# Design review of a minibinder for a GatB/YqeY domain-containing protein

The target was a GatB/YqeY domain-containing protein from the Parcubacteria group.

Target sequence: MNPLKEKINIDVKAALKSGDALARSVLGMLKAAIANKEIEKRKKEEGLNEAETQEVIRSEVKKRMDAVMAFRSAGDEVRAQSETGEAEILKKYLPPQASDEDIKTAVEKAVTQAGSRSKKDFGKIMGLAVKELAGRADGHRVKAVLESMLE

Starting binder: DDDLYEAAAFYREEIRELKKEIKQIRKAIRRGDPNPPVNAKKARFLARKLRALRQVLRELLAQ

This is the structural model for those sequences.
Amino acid sequence: MNPLKEKINIDVKAALKSGDALARSVLGMLKAAIANKEIEKRKKEEGLNEAETQEVIRSEVKKRMDAVMAFRSAGDEVRAQSETGEAEILKKYLPPQASDEDIKTAVEKAVTQAGSRSKKDFGKIMGLAVKELAGRADGHRVKAVLESMLE
Amino acid sequence: DDDLYEAAAFYREEIRELKKEIKQIRKAIRRGDPNPPVNAKKARFLARKLRALRQVLRELLAQ
Repeated sequence: MNPLKEKINIDVKAALKSGDALARSVLGMLKAAIANKEIEKRKKEEGLNEAETQEVIRSEVKKRMDAVMAFRSAGDEVRAQSETGEAEILKKYLPPQASDEDIKTAVEKAVTQAGSRSKKDFGKIMGLAVKELAGRADGHRVKAVLESMLE
Repeated sequence: DDDLYEAAAFYREEIRELKKEIKQIRKAIRRGDPNPPVNAKKARFLARKLRALRQVLRELLAQ
């Protein structure tokens, strides 16, 4: 079992014993969403790996952020704040996103490591930069920076 | 104390409250209250949450 899924299971139990209703609700739903993804991927026995678990968490965050916008457009600030709070709880399980400066640094390091600024080496440099960032940046952000630097 | 029973009671109450809220929004739509498409969108998000919580409760009770 991956450590992230283990931590989520522990935190669900802790939330059930505490008075934290918001955590009980969102973490219960997160556990169910992970189980649903395990069935979908035919991984019920082995369970999701960490990257797959993070992807479920990102999807659950997106659902809450979409709901925030809908509730605010309806003037329902109470519901918007509740969805925001759920999203913040979920985000604590995700690594911090890389800054634009972090991405630039990783891309510059990848260029140096590849020994080339040639467009012909795009794939090689892109792979090195993505590896350095360790999933902390959307590939489209990394690609944009790399394209601006190649000759 | 029985942690399973207390957890189930918590989720049952949340489900009950969501059903009441969705019912109130649907009544507002039938009355022709302002912004029916906006109220319909709210109801859809709450209905999705209701389905998720019902799954949480089912899995909890099945152990």

All structures and changes in binding reported here were computed, and none was measured.

Design 1. E21M/A52N amounted to a large downgrade in predicted binding. In the binder's first helix, E21 had formed a salt bridge with target R79, which methionine could only rest against. In the second helix, N52 touched target M29 as alanine had. Losing the charge pair was a plausible cause, and the starting binder remained the working design.

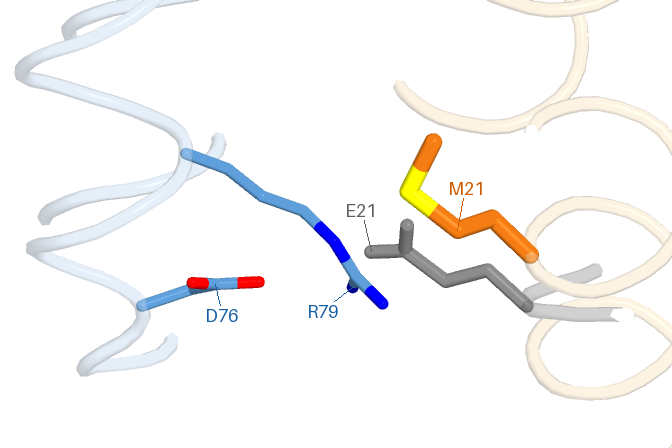
E21M beside target D76 and R79, with the old side chain gray, the new one orange and target residues blue. In every panel, a dashed line is a polar contact in that particular model; the text counts only contacts that most of the models share.

Design 2. The bottom line on A7N/E14K/A52N was much poorer predicted binding. Binder position 7 traded a nonpolar contact with target L16 for a hydrogen bond to target R24, while K14 lost the glutamate's hydrogen bond to target S25. N52 again met target M29. The weakened first-helix contacts may have mattered, though no replacement was tested alone.

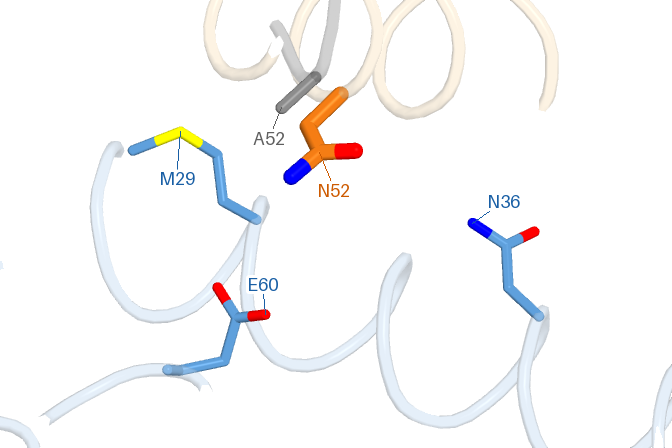
A52N with target M29, N36 and E60.

Design 3. The binder was changed by A7I/F45I, with no net effect on predicted binding. I7 kept the contact with target L16. In the second helix, F45 had covered target D66, A67 and A70, whereas I45 lay against A67 and F71. An aromatic ring seemed dispensable there, but neither replacement was kept.

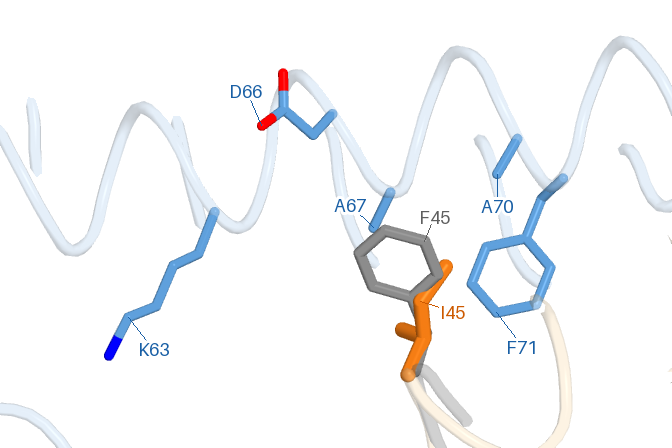
F45I with target K63, D66, A67, A70 and F71.

Design 4. Computed binding was essentially unaltered for V38T/Q55V/E59M. T38 sat against target A74 like the similarly shaped valine. V55 gave up glutamine's hydrogen bond to target N36, while M59 reached target A32 and A35, which glutamate had only grazed. Gain and loss may have cancelled, and the working design stood.

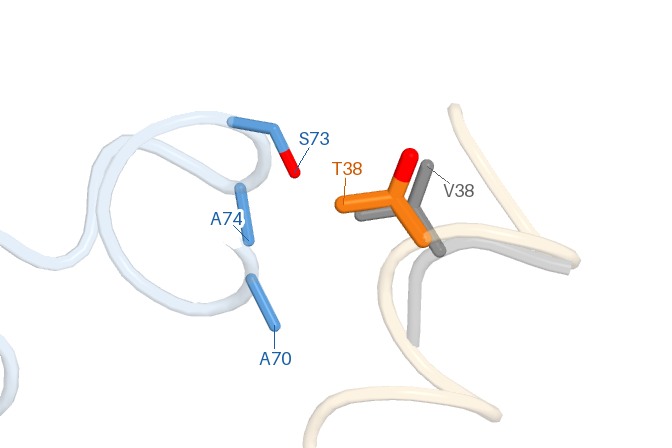
V38T with target A70, S73 and A74.

Design 5. When F10D/K49L was introduced, predicted binding held steady. D10 abandoned the ring's contacts with target A21, R24 and S25. L49 lost lysine's salt bridges to target E83 and E86 and lay along target S25, G28 and M29. The binder adopted a different pose, so this unretained design said little about whether the original pose could spare those contacts.

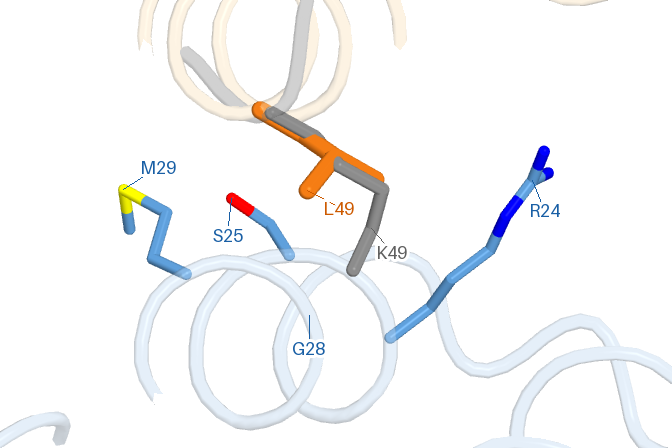
K49L with target R24, S25, G28 and M29, the old binder laid onto the new pose.

Design 6. Y11W/K49Q/A52F represented a severe downgrade in predicted binding. The binder could not be placed reliably, leaving no new contacts to interpret. Y11 had touched target L16 and hydrogen-bonded to the backbone of target R24, K49 had supplied salt bridges, and A52 had met target M29. Added bulk or lost charge could each have contributed.

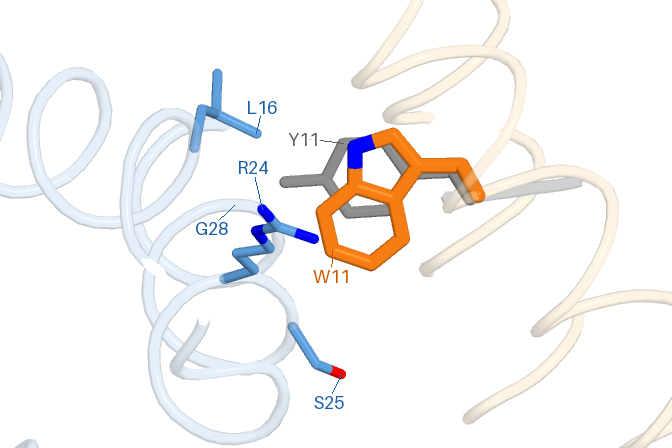
Y11W with target L16, R24, S25 and G28, the variant laid onto the earlier design's pose.

Design 7. For E21R/F45Y/L53V, the bottom line was poorer predicted binding. R21 paired with target D76 instead of R79, and binder K42 lost its own bridge to D76. Y45 gained a hydrogen bond to target E83, and the smaller V53 still touched target M29. The new polar contacts apparently did not repay what was lost.

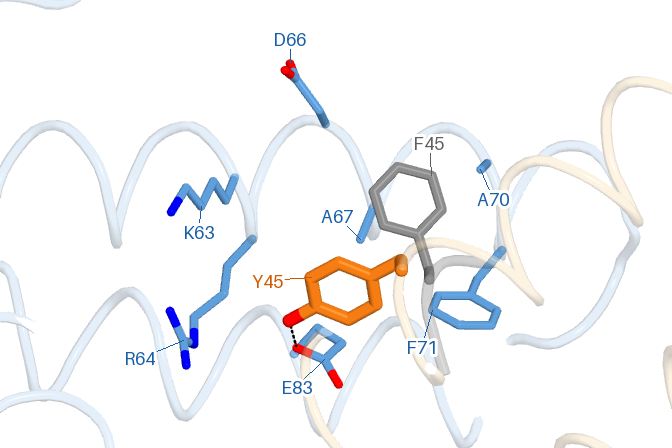
F45Y with target K63, R64, D66, A67, A70, F71 and E83.

Design 8. The binder received K42I/F45H/A52N, and an enhancement of predicted binding followed. I42 surrendered lysine's bridge to target D76 but set a nonpolar side chain against target A70 and F71. H45 lay against target R64 and A67 and hydrogen-bonded to E83, plausibly suiting this charged patch better than phenylalanine. N52 reached target A32 as well as M29. Credit could not be divided, especially as A52N and a hydrogen bond to E83 had both appeared in weaker designs. This became the working design.

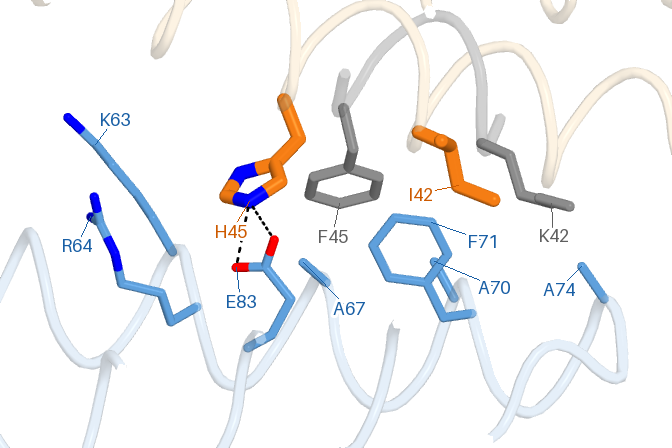
F45H and K42I with target K63, R64, A67, A70, F71, A74 and E83.

Design 9. Computation gave Y11N/V38M/V56S about the same binding as the working design, which was retained. N11 lost tyrosine's hold on target L16 and R24, and M38 left target A70 and S73. S56 stayed beside target G28 and added a hydrogen bond to R24, perhaps offsetting the losses.

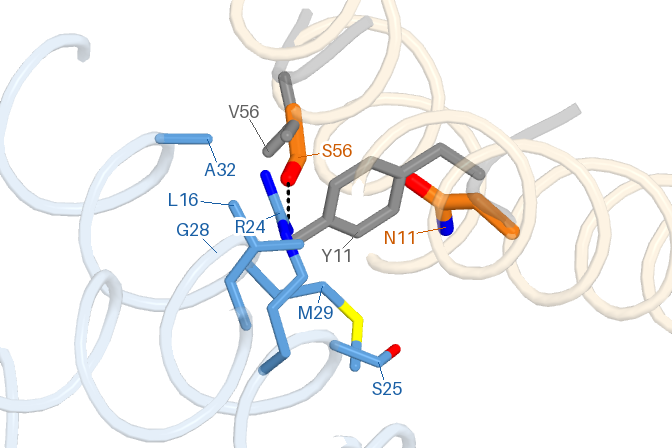
Y11N and V56S with target L16, R24, S25, G28, M29 and A32.

Design 10. With Q24E/Q55V in the working design, predicted binding stayed level, and neither was kept. Binder position 24 made no lasting contact in either form. V55 still met target A32 but lost the hydrogen bond to target N36, which binder N52 took over. As in design 4, Q55 looked replaceable.

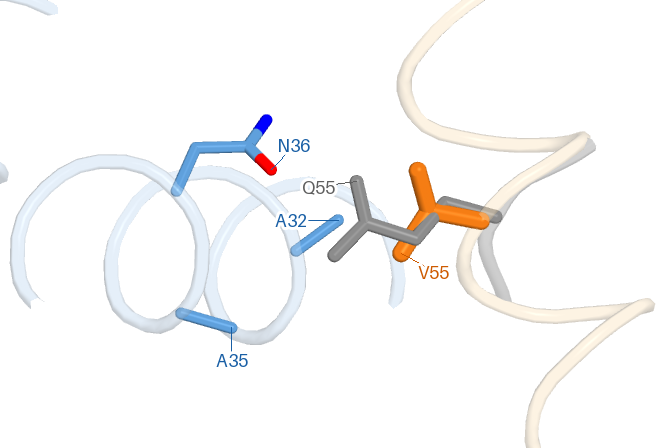
Q55V with target A32, A35 and N36.

Design 11. V38R/L53Y came out as a large downgrade in predicted binding. R38 added a contact with target A74 and a hydrogen bond to the backbone of target S73. Y53 kept leucine's contact with target M29 and hydrogen-bonded to target S25. These gains did not explain the result.

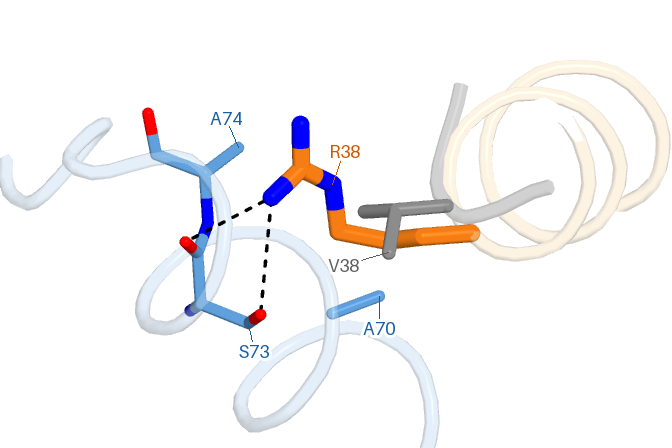
V38R with target A70, S73 and A74.

Design 12. The verdict on I42W/L53Y/Q55R was far poorer predicted binding. No dependable model of the complex emerged. All three second-helix positions grew, where I42 had met target A70 and F71, L53 target M29, and Q55 target A32 and N36. Crowding was a possible cause.

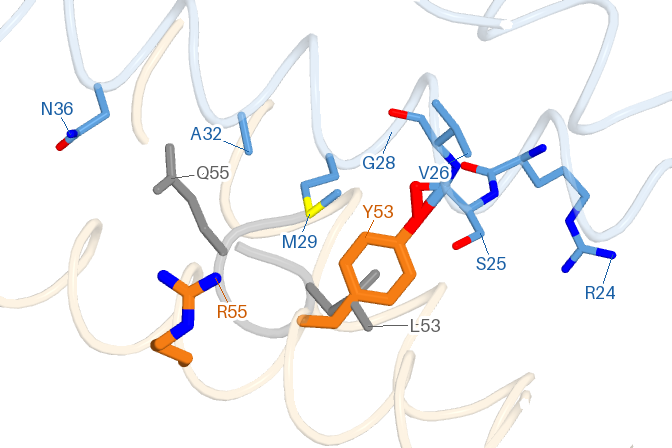
L53Y and Q55R with target R24, S25, V26, G28, M29, A32 and N36.

Design 13. The binder was altered by K41F/L53F, and predicted binding was impaired. F41 spread over target D66, A67 and A70, where lysine had only brushed A70. F53 touched target S25 as well as M29, while binder N52 lost contact with M29. The ring may have disturbed the fit around that methionine.

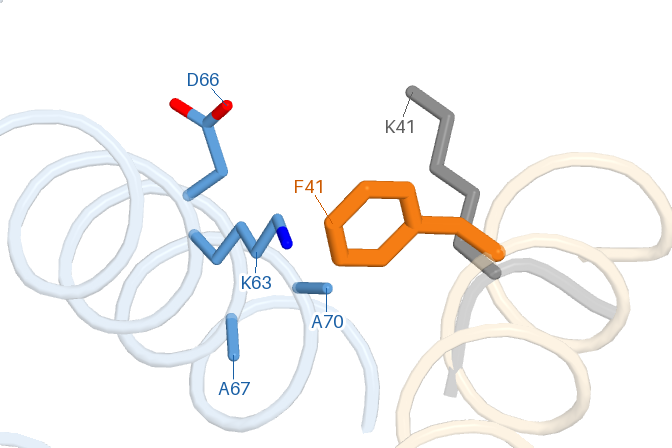
K41F with target K63, D66, A67 and A70.

Design 14. Much weaker binding was computed for E14I/N35D/K49S. The binder's placement became uncertain. Isoleucine could not reproduce E14's hydrogen bond to target S25, and serine could not replace K49's salt bridges to target E83 and E86. Those losses seemed likelier causes than the change at N35, a binder loop residue that had scarcely reached target S73.

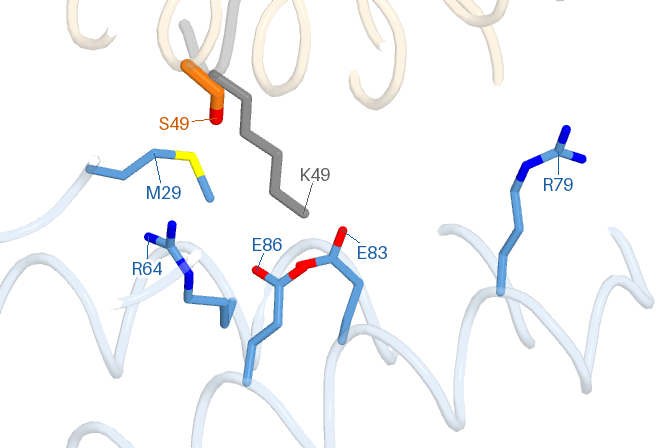
K49S with target M29, R64, R79, E83 and E86.

Design 15. When L46V/L53H entered the working design, predicted binding declined sharply. V46 lost leucine's faint contacts with target F71 and R79. H53 stayed against target M29 and hydrogen-bonded to target S25. As with tyrosine, that bond accompanied a loss, suggesting that leucine's shape and nonpolar character counted for more.

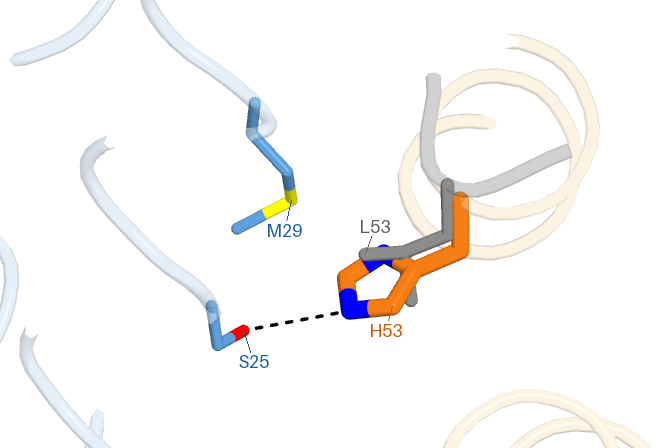
L53H with target S25 and M29.

Design 16. Y11R/L53F was a major downgrade in predicted binding. R11 lost tyrosine's contacts with target L16 and R24, and binder F10 slipped off target A21 and S25. F53 again met target S25 and M29. The drop exceeded that of design 13, hinting at an added cost from placing arginine near target R24.

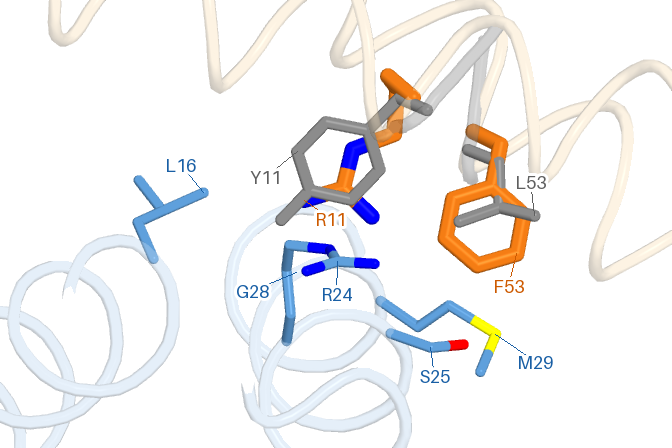
Y11R and L53F with target L16, R24, S25, G28 and M29.

Design 17. The bottom line on N35H/L46Y/V56M was that predicted binding was unaffected. H35 stayed peripheral, Y46 made firmer contact with target F71, and M56 extended beyond target G28 to K31. Larger side chains were evidently tolerated here, but none was carried forward.

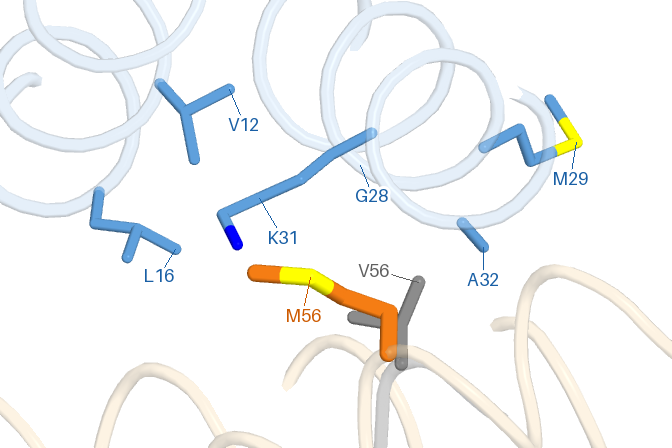
V56M with target V12, L16, G28, M29, K31 and A32.

Design 18. The binder was changed by V56F/E59M, and predicted binding was enhanced. Valine had touched only target G28, whereas F56 also reached target V12 and K31. Glycine's lack of a side chain probably left room for the ring. M59 lay against target K31 and A35, which glutamate had hardly engaged. E59M had appeared in neutral design 4, pointing tentatively to F56 or the pairing. Both entered the working design.

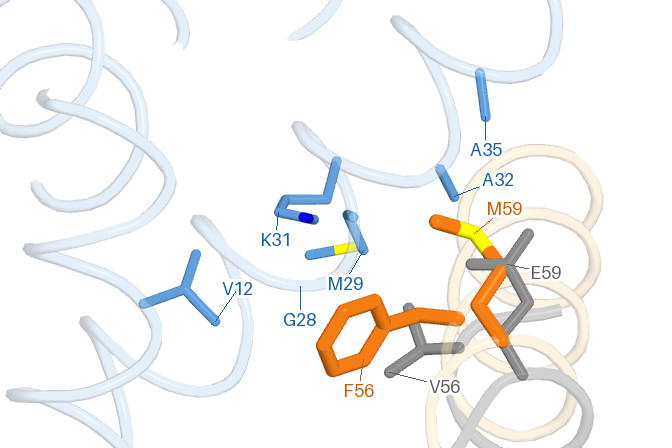
V56F and E59M with target V12, G28, M29, K31, A32 and A35.

Design 19. Weaker binding was computed for F10Q/Y11R/F56N. Q10 hydrogen-bonded to target R24 and the A21 backbone, while R11 lost tyrosine's contacts. N56 hydrogen-bonded to the backbone of target G28 but no longer reached V12 or K31. The new bonds apparently could not make up for the missing aromatic surfaces.

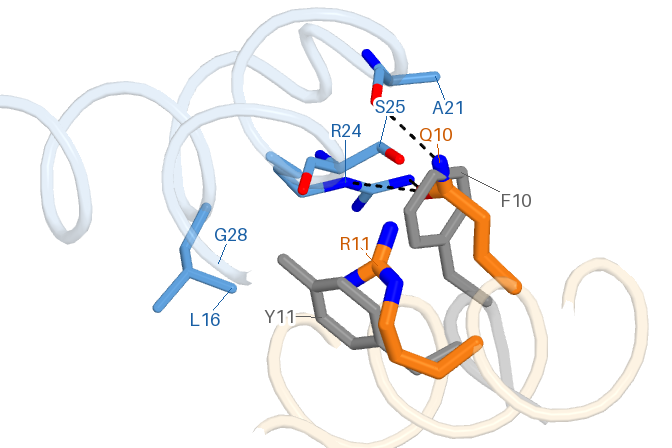
F10Q and Y11R with target L16, A21, R24, S25 and G28.

Design 18 was the best overall. It carried K42I/F45H/A52N/V56F/E59M, with a confidently modelled interface and better predicted binding than the start.

Final binder: DDDLYEAAAFYREEIRELKKEIKQIRKAIRRGDPNPPVNAKIARHLARKLRNLRQFLRMLLAQ

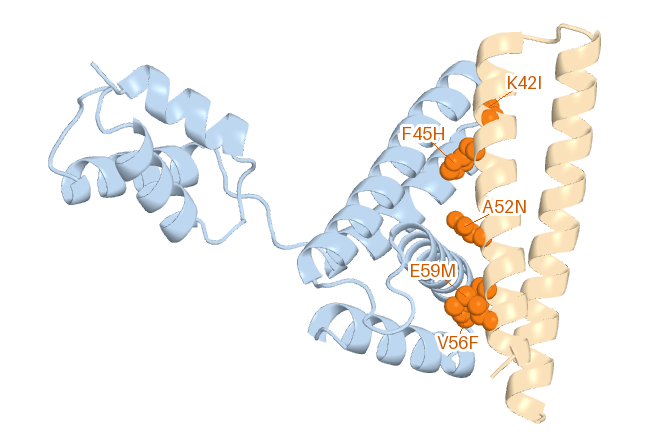
The final complex, with the target pale blue, the binder pale orange and side chains that differ from the start as orange spheres.

The predictions favored nonpolar coverage of the target's helices, supported by selected polar contacts, although every replacement was tested in combination. On the binder's second helix, the favored set was I42 against target A70 and F71, H45 bonding to target E83, N52 and L53 at target M29, and F56 and M59 over the target patch of V12, G28, K31 and A35. K49 paired with target E83 and E86, and its only tolerated replacement came with a different pose.

On the first helix, the predictions favored keeping aromatic F10 and Y11 around target L16, A21 and R24, with E14 bonding to target S25 and E21 pairing with target R79. Binder positions 24, 35 and 55 appeared more forgiving. They argued against arginine at 11, against trading aromatic contacts for hydrogen bonds, and most consistently against replacing L53, since every design that did so had weaker predicted binding.